Client: The target is a vertebrate SHC-transforming protein 1-like sequence, possibly a single domain, and the binder is an antibody Fv.

Target: MRPFEDALKQQGVSPPLPDRGGGSPTPPGSSSPPPPPATASSSMEEALRRERWYHGKMSRHDAEQLLQEDGDFLVRESMTSRGQYVLTGLQQQHGKHLLLVDPHGVVRTKDRRFDSVSHLIGYHRDNQLPIISAGSELSLKQPVERQT

Starting Fv: VH: EVQLQESGPSLVKPSQTLSLTCSVTGDSVTSGAWSWIRKFPGNKLEYMGYIDKIGSTYYHPSLKSRISITRDTSKNQYYLQLNSVTTEDTATYYCASRRNSVWGAGTTVTVSS VL: DIVLTQSPATLSVTPGDSVSLSCRASQSVYYALHWYQQKSHESPRLLIKYANERASGIPSRFSGSGSGTDFTLSINSVETEDFGMYFCQQRETRNPTFGGGTKLEIK

The two are predicted to dock like this:
């Protein structure tokens, strides 16, 4: 999910910031609050390990190999960005990868904040709602369960 | 068009191993995921397990100590082995795609002395 | 295991009647619930996938509804070829399970 990048490029604003000493090299709009403490990230990870659709650290390529038909989905931790959780799903036989945690550490889609990744996934499944981002519309029909 | 056909013995003695073959035509056995399902007398269906596209297997918990699903890409087949059968394993056995959109015709296996 | 309870066990109808078959899951399966028809001496045939999507080639008189734990297969104006067994199946988990079936028979 790239709502942060797509929508946030439009929001590239932030209190710009202006700050040089603290600025990021490519400010997508925001000075961000610091990421959550490591303890909070550990709590999210512990909760996610209870979910059968959570695969832990996994590459984009490996995740795509597990998807077979539209509506298949899983959640993984990014191999390149610690604490970043990625929804991987299949849309029109193409793998789509959506970041679920914004630069401020908030679990969200473009339209809504959630208390956790599990809450975000459960909300969309309970209400039969796709997760929409620029260029992607992922239905959460069939969890791909972690290996035995 | 994918087609599936079961083959194997119709009679197996208790304590022996039941071995069934599913021949796949119209698709490569490595391009899909494939399952075994059985129907007991009395119309009870049981999903026994499947083998996925990369060769990983997933089994019904009650069977995992005695079931094996394997495949042979050169023959375009996949297999069921069920060890230590009893009369309670008497059923019609189906091979089917993992999402059960395509089914074989089924083969009835009786376990009896 | 997620238990699926189908009701009624037998449904006797006259061709032209409209009917509903029920499937109740012991815990939420969201919309990972599928329906199959099996006529005498045939293998099962997929009718409805993901609660409400008709499989390829299935007539529009068949429809599915529901989510979570309560699901319905509806047949609008039953035809003579529709008599047989109907099974629901959940595939939410790695251990898919089937309901016990509903027999649709001629009155």
């Amino acid at each position: 999910m790239r709502p942060f990048e797509d929508a946030l490029k439009q929001q590239g604003v932030s209190p710009p910031l202006p700050d040089r000493g603290g600025g990021s090299p490519t400010p997508p709009g925001s000075s961000s609050p610091p990421p959550p403490p490591a303890t909070a990230s550990s709590s999210m990870e512990e909760a996610l390990r209870r979910e059968r659709w959570y695969h832990g650290k996994m590459s984009r390529h490996d995740a795509e190999q597990l998807l077979q038909e539209d509506g298949d989905f899983l959640v993984r931790e990014s191999m390149t960005s610690r604490g970043q959780y990625v929804l991987t799903g299949l849309q029109q036989q193409h793998g789509k990868h959506l970041l679920l945690v914004d630069p401020h550490g908030v679990v969200r889609t473009k339209d809504r904040r959630f208390d956790s990744v599990s809450h975000l996934i459960g909300y969309h499944r309970d209400n039969q709602l796709p997760i929409i981002s620029a260029g992607s519309e992922l239905s959460l029909k069939q969890p791909v369960e972690r290996q035995t | 068009e994918v087609q599936l056909q079961e083959s194997g013995p119709s009679l197996v003695k208790p304590s022996q191993t039941l071995s069934l073959t599913c021949s796949v035509t119209g698709d490569s056995v490595t391009s899909g995921a494939w399952s075994w399902i059985r129907k007991f007398p009395g119309n009870k269906l049981e999903y026994m397990g499947y083998i996925d596209k990369i060769g990983s297997t997933y089994y019904h918990p009650s069977l995992k100590s005695r079931i094996s699903i394997t495949r042979d890409t050169s023959k375009n087949q996949y297999y069921l082995q069920l060890n230590s059968v009893t009369t309670e394993d008497t059923a019609t056995y189906y091979c089917a795609s993992r999402r059960n959109s395509v089914w074989g015709a089924g083969t009835t296996v009786t376990v009896s002395s | 295991d997620i238990v699926l309870t189908q009701s009624p066990a037998t449904l006797s109808v006259t061709p032209g009647d409209s009917v509903s078959l029920s499937c109740r899951a012991s815990q939420s399966v969201y919309y990972a619930l599928h329906w199959y028809q099996q006529k005498s001496h045939e293998s099962p045939r997929l009718l409805i996938k993901y609660a409400n999507e008709r499989a390829s080639g299935i007539p529009s008189r068949f429809s599915g509804s529901g989510s979570g734990t309560d699901f319905t297969l509806s047949i609008n104006s039953v035809e003579t070829e529709d008599f047989g067994m109907y099974f629901c199946q959940q595939r939410e988990t790695r251990n898919p399970t089937f309901g016990g079936g509903t027999k649709l028979e001629i009155k």

What is the site like?

Consultant: It spans polar helices and loops, including Gln65, Gln68, Glu69, Arg125 to Gln128, and Lys141 to Gln147. Numbering runs sequentially along each chain, without an antibody scheme. All structures and outcomes here are computed, not measured.

Client: Light-chain Tyr30 rests on the target's Arg125 and Asp126, while light-chain Glu92 pairs with Arg125 and touches Pro143. How do Y30S and E92D fare?

Consultant: The mutant scores far below the start. Asp92 forms salt bridges with Arg52 and Arg125 but leaves Pro143, and Ser30 only grazes Arg125. Shorter side chains probably cover too little surface.

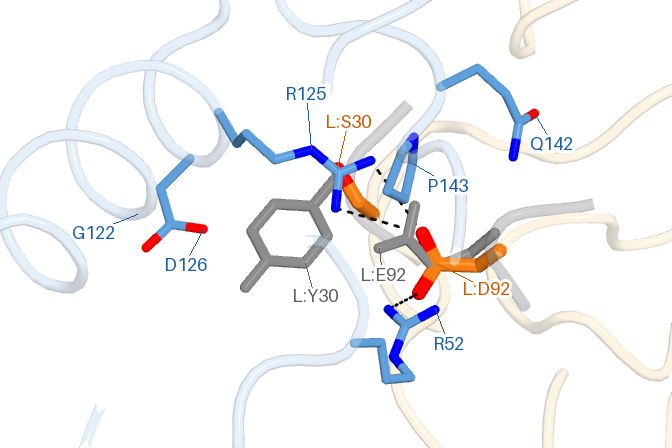
Light-chain Y30S and E92D near Arg52, Arg125 and Asp126, with old side chains gray, new ones orange and target residues blue. Dashes in these pictures mark polar contacts in a single prediction; some don't hold up in repeat predictions, and the text doesn't count them.

Client: In heavy-chain CDR-H2, Asp52 has no steady contact and Ser56 hydrogen-bonds to Gln147. What about D52I with S56H?

Consultant: This scores above the start, so both carry forward. Ile52 packs against Gln68, and His56 adds packing to the Gln147 hydrogen bond. Either added surface could explain it.

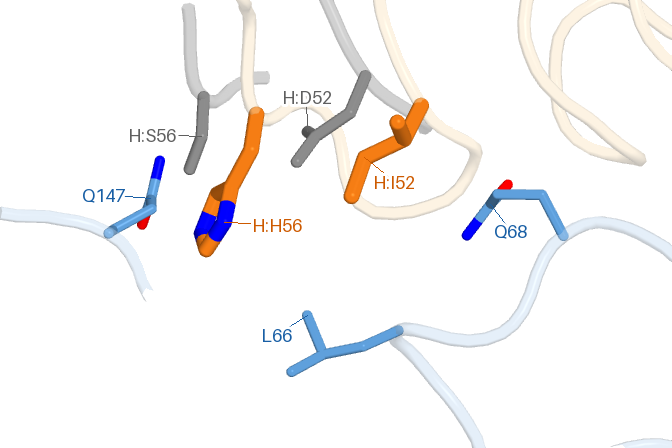
Heavy-chain D52I and S56H with Leu66, Gln68 and Gln147.

Client: Next come light-chain Y31W, Y50E and T93W. The old residues touch Gln128, Lys141 and, faintly, Arg52 and Glu145, respectively.

Consultant: Together they score far below the best design so far. Trp31 and Glu50 keep the same partners, and Trp93 leans on Arg52, so the contacts leave the drop unexplained.

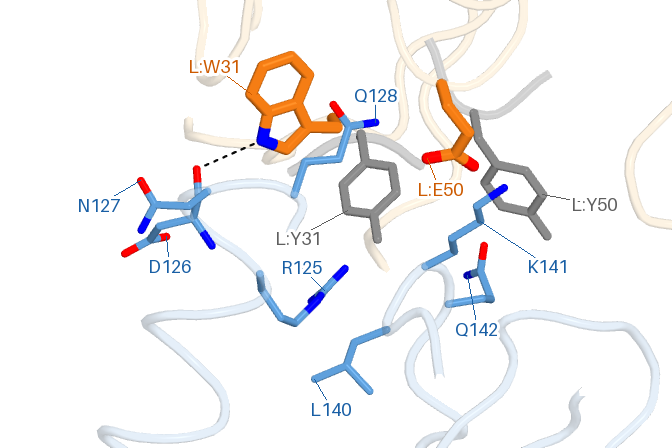
Light-chain Y31W and Y50E near Gln128 and Lys141.

Client: And light-chain Y30T alone, replacing the ring on Arg125 and Asp126?

Consultant: It scores far below too. Thr30 reaches only Arg125, and light-chain Glu92 loses Pro143. The broad ring seems needed to span both helix residues.

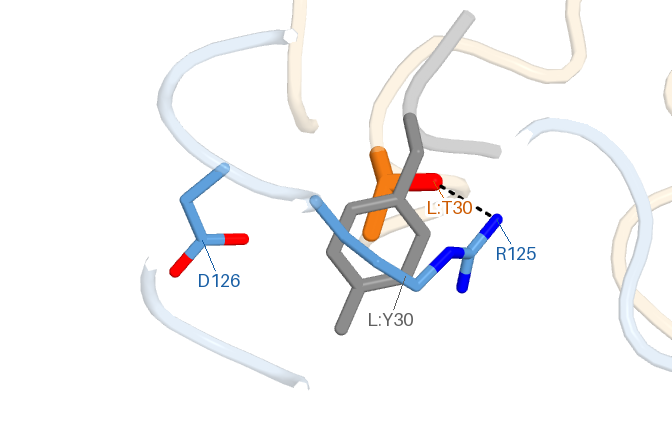
Light-chain Y30T beside Arg125 and Asp126.

Client: Heavy-chain Gly32 brushes Gln68, which heavy-chain Lys53 packs against and hydrogen-bonds through backbone. What do G32S and K53V do?

Consultant: They score far below the best design so far. Ser32 has no stable contact, and Val53 merely skims Gln65 and Gln68. The weakened hold on Gln68 is a plausible cause.

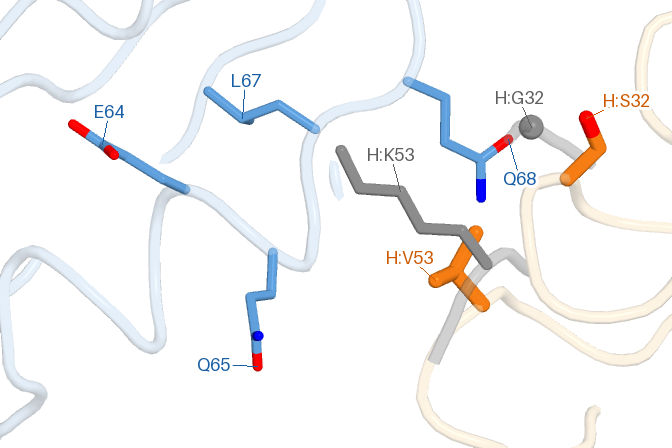
Heavy-chain G32S and K53V near Gln65 and Gln68.

Client: What if that lightly touching heavy-chain glycine changes alone, as G32D?

Consultant: Again the mutant scores far below. Asp32 still only brushes Gln68, so contacts say little. Perhaps CDR-H1 needs glycine's flexibility.

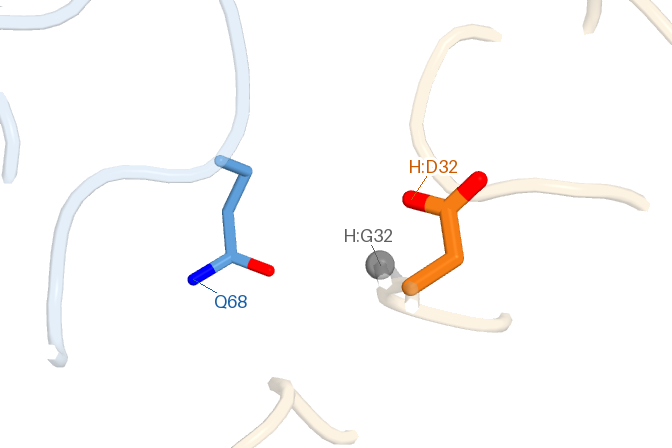
Heavy-chain G32D beside Gln68.

Client: Light-chain Tyr31 lies against Gln128. How does Y31F compare?

Consultant: It scores above the best design so far and is kept. Phe31 makes the same contact, so the reason is unclear; dropping the hydroxyl may spare the cost of shedding water.

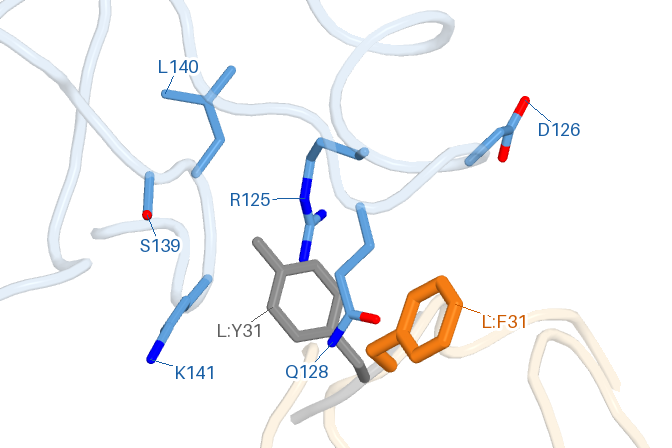
Light-chain Y31F near Gln128 and Lys141.

Client: Now heavy-chain R99K and S101G, with light-chain T93F. Arg99 forms salt bridges with Glu69 and Asp72 and touches Gln142, Ser101 has no steady partner, and Thr93 grazes Arg52 and Glu145.

Consultant: The trio scores above, and all three stay. Lys99 only packs on Glu69, while heavy-chain Arg98 takes up a salt bridge to it. Gly101 stays clear, Phe93 lies against Arg52, and light-chain Tyr50 gains Gln142. Aromatic rings suit arginine's flat charged group, but no substitution can be credited alone.

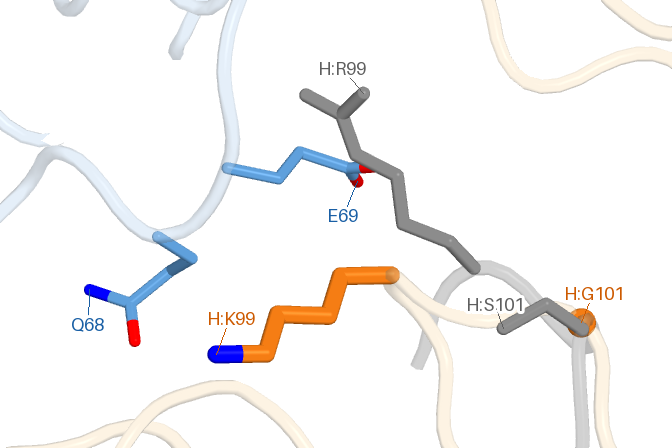
Heavy-chain R99K and S101G near Gln68 and Glu69, with the old binder laid onto the new pose.

Client: Light-chain Tyr50 now sits on Lys141 and Gln142, hydrogen-bonding the latter. What about Y50W?

Consultant: It scores about level, so tyrosine stays. Trp50 covers both residues without the hydrogen bond. Heavy-chain Arg98 trades its Glu69 salt bridge for a bond to Gln142, which light-chain Arg91 also engages. These changes may offset each other.

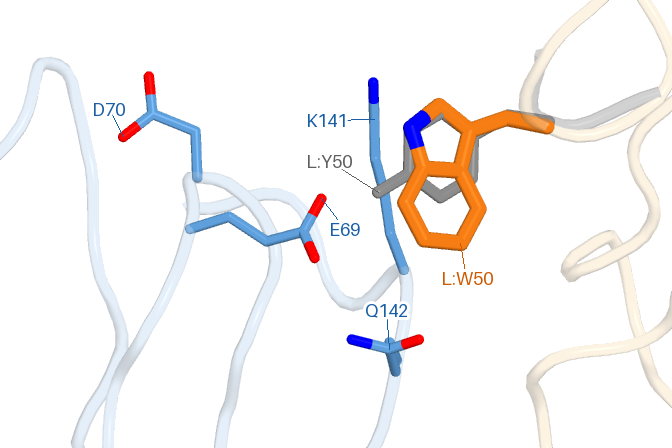
Light-chain Y50W beside Lys141 and Gln142.

Client: Consider heavy-chain S31Y and I54L with light-chain E92W. Ser31 skims Gln68, Ile54 touches Gln65, and Glu92 pairs with Arg52 and Arg125 while touching Pro143.

Consultant: That mutant scores far below the best design so far. Tyr31 finds no steady partner, and Leu54 keeps Gln65. Trp92 packs widely, from Phe73 to Pro143, but cannot form salt bridges. Their loss may matter, as may heavy-chain Lys53's lost hydrogen bonds.

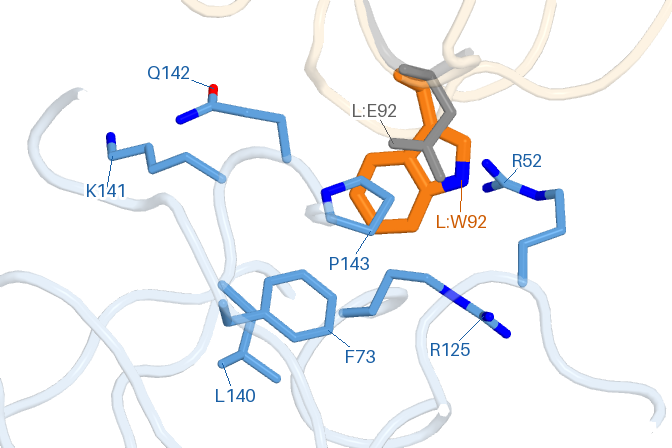
Light-chain E92W among Arg52, Phe73, Arg125 and Pro143.

Client: Heavy-chain Ile52 rests on Gln68, and light-chain Phe31 on Gln128. What follows from I52G and F31L?

Consultant: The pair scores below. Gly52 hardly reaches Gln68; Leu31 keeps Gln128, but light-chain Asn52 loses its hydrogen bond there. Reduced bulk at either position could be responsible.

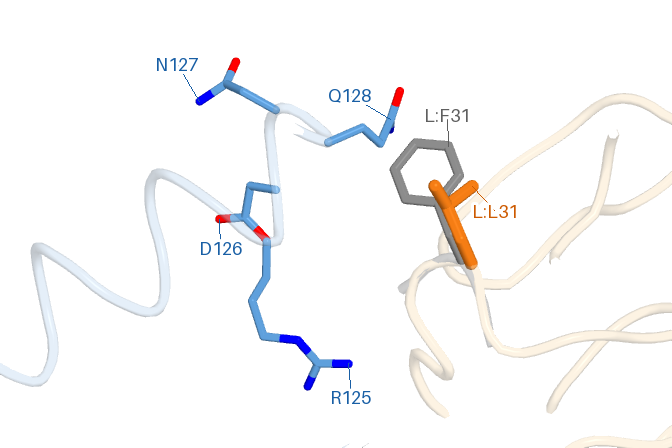
Light-chain F31L near Asp126 and Gln128.

Client: Back at light-chain Tyr50, on Lys141 and Gln142, how does Y50P do?

Consultant: It scores far below the best design so far. Pro50 packs on Lys141 and makes a backbone hydrogen bond with it, but gives up Gln142. Since tryptophan is tolerated, a large ring reaching both probably matters.

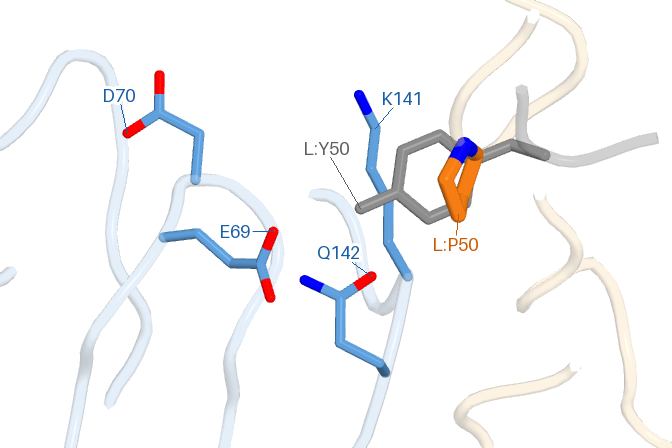
Light-chain Y50P near Lys141 and Gln142.

Client: Heavy-chain Arg98 pairs with Glu69, and light-chain Asn52 hydrogen-bonds to Gln128. What about R98W with N52H?

Consultant: These score far below. The pose shifts, with Trp98 just brushing Glu69 and Gln142, and His52 scarcely meeting Gln128. Both polar links vanish, and either may count.

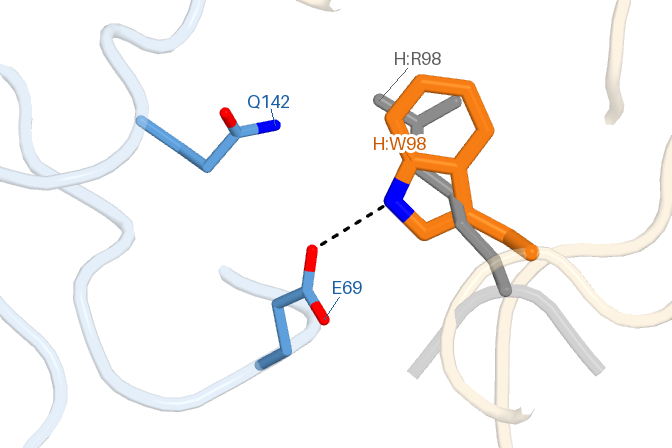
Heavy-chain R98W near Glu69 and Gln142.

Client: And heavy-chain R98Y alone, at that Glu69 salt bridge?

Consultant: This also scores far below. Tyr98 packs against Glu69 without complementing its charge, and heavy-chain Ala33 loses Gln68. Arginine's polar reach seems valuable, though the Y50W mutant suggests its partner can vary.

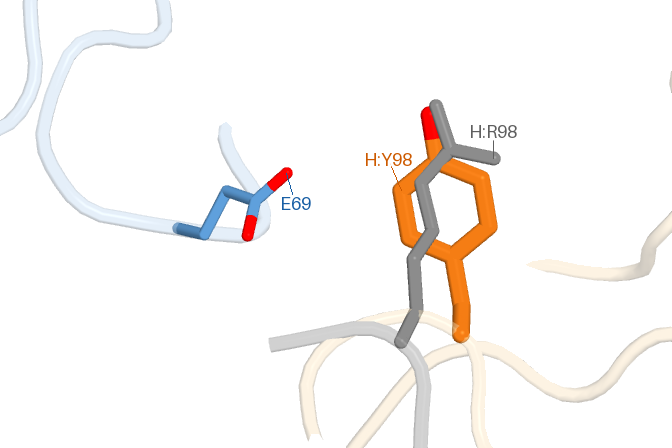
Heavy-chain R98Y beside Glu69.

Client: Take light-chain Y50T, R91N and F93Y. Tyr50 holds Lys141 and Gln142, Arg91 pairs with Glu69, and Phe93 covers Arg52.

Consultant: The mutant scores far below the best design so far. No reliable pose emerges, so its contacts are unknown. Removing a ring and a charge together may be too much.

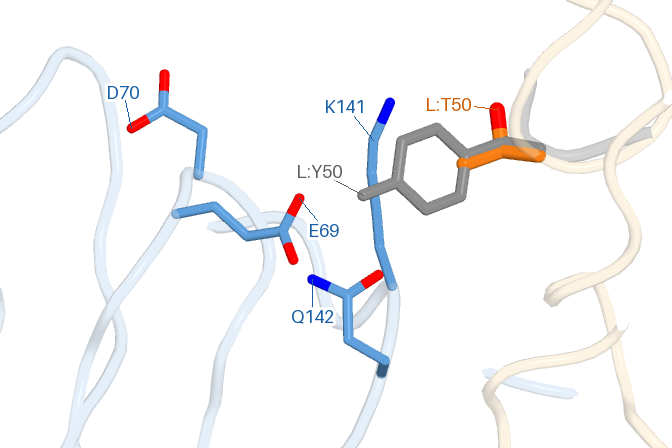
Light-chain Y50T near Glu69, Lys141 and Gln142, with the mutant laid onto the earlier design's pose.

Client: Which design is best overall?

Consultant: The one with heavy-chain D52I, S56H, R99K and S101G, plus light-chain Y31F and T93F. It scores far above the start, with a confidently predicted interface.

Final Fv: VH: EVQLQESGPSLVKPSQTLSLTCSVTGDSVTSGAWSWIRKFPGNKLEYMGYIIKIGHTYYHPSLKSRISITRDTSKNQYYLQLNSVTTEDTATYYCASRKNGVWGAGTTVTVSS VL: DIVLTQSPATLSVTPGDSVSLSCRASQSVYFALHWYQQKSHESPRLLIKYANERASGIPSRFSGSGSGTDFTLSINSVETEDFGMYFCQQREFRNPTFGGGTKLEIK

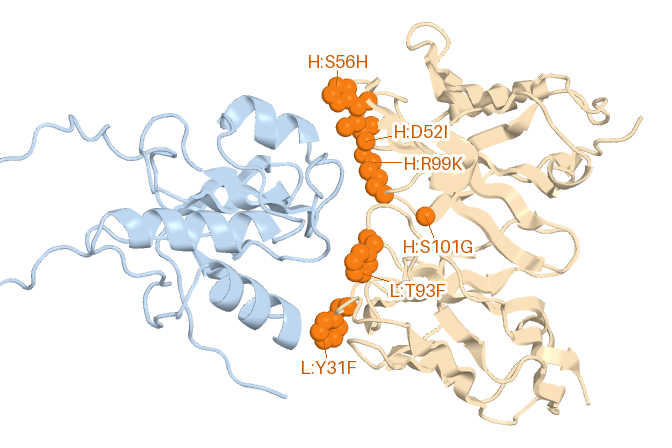
The final complex, target pale blue and binder pale orange, with side chains changed from the start as orange spheres.

Client: What does this target want from a binder?

Consultant: The predictions favor light-chain rings: Tyr30 on Arg125 and Asp126, Phe31 on Gln128, tyrosine or tryptophan at 50 on Lys141 and Gln142, and possibly Phe93 on Arg52. They favor complementary charges, with heavy-chain Arg98 and light-chain Arg91 at Glu69, and light-chain Glu92 between Arg52 and Arg125. Heavy-chain Ile52 and Lys53 hold Gln68, while light-chain Glu53 and Arg94, never varied, meet Lys141 and Glu145. The predictions argue against shrinking the rings, swapping those charges for aromatics, or replacing heavy-chain Gly32.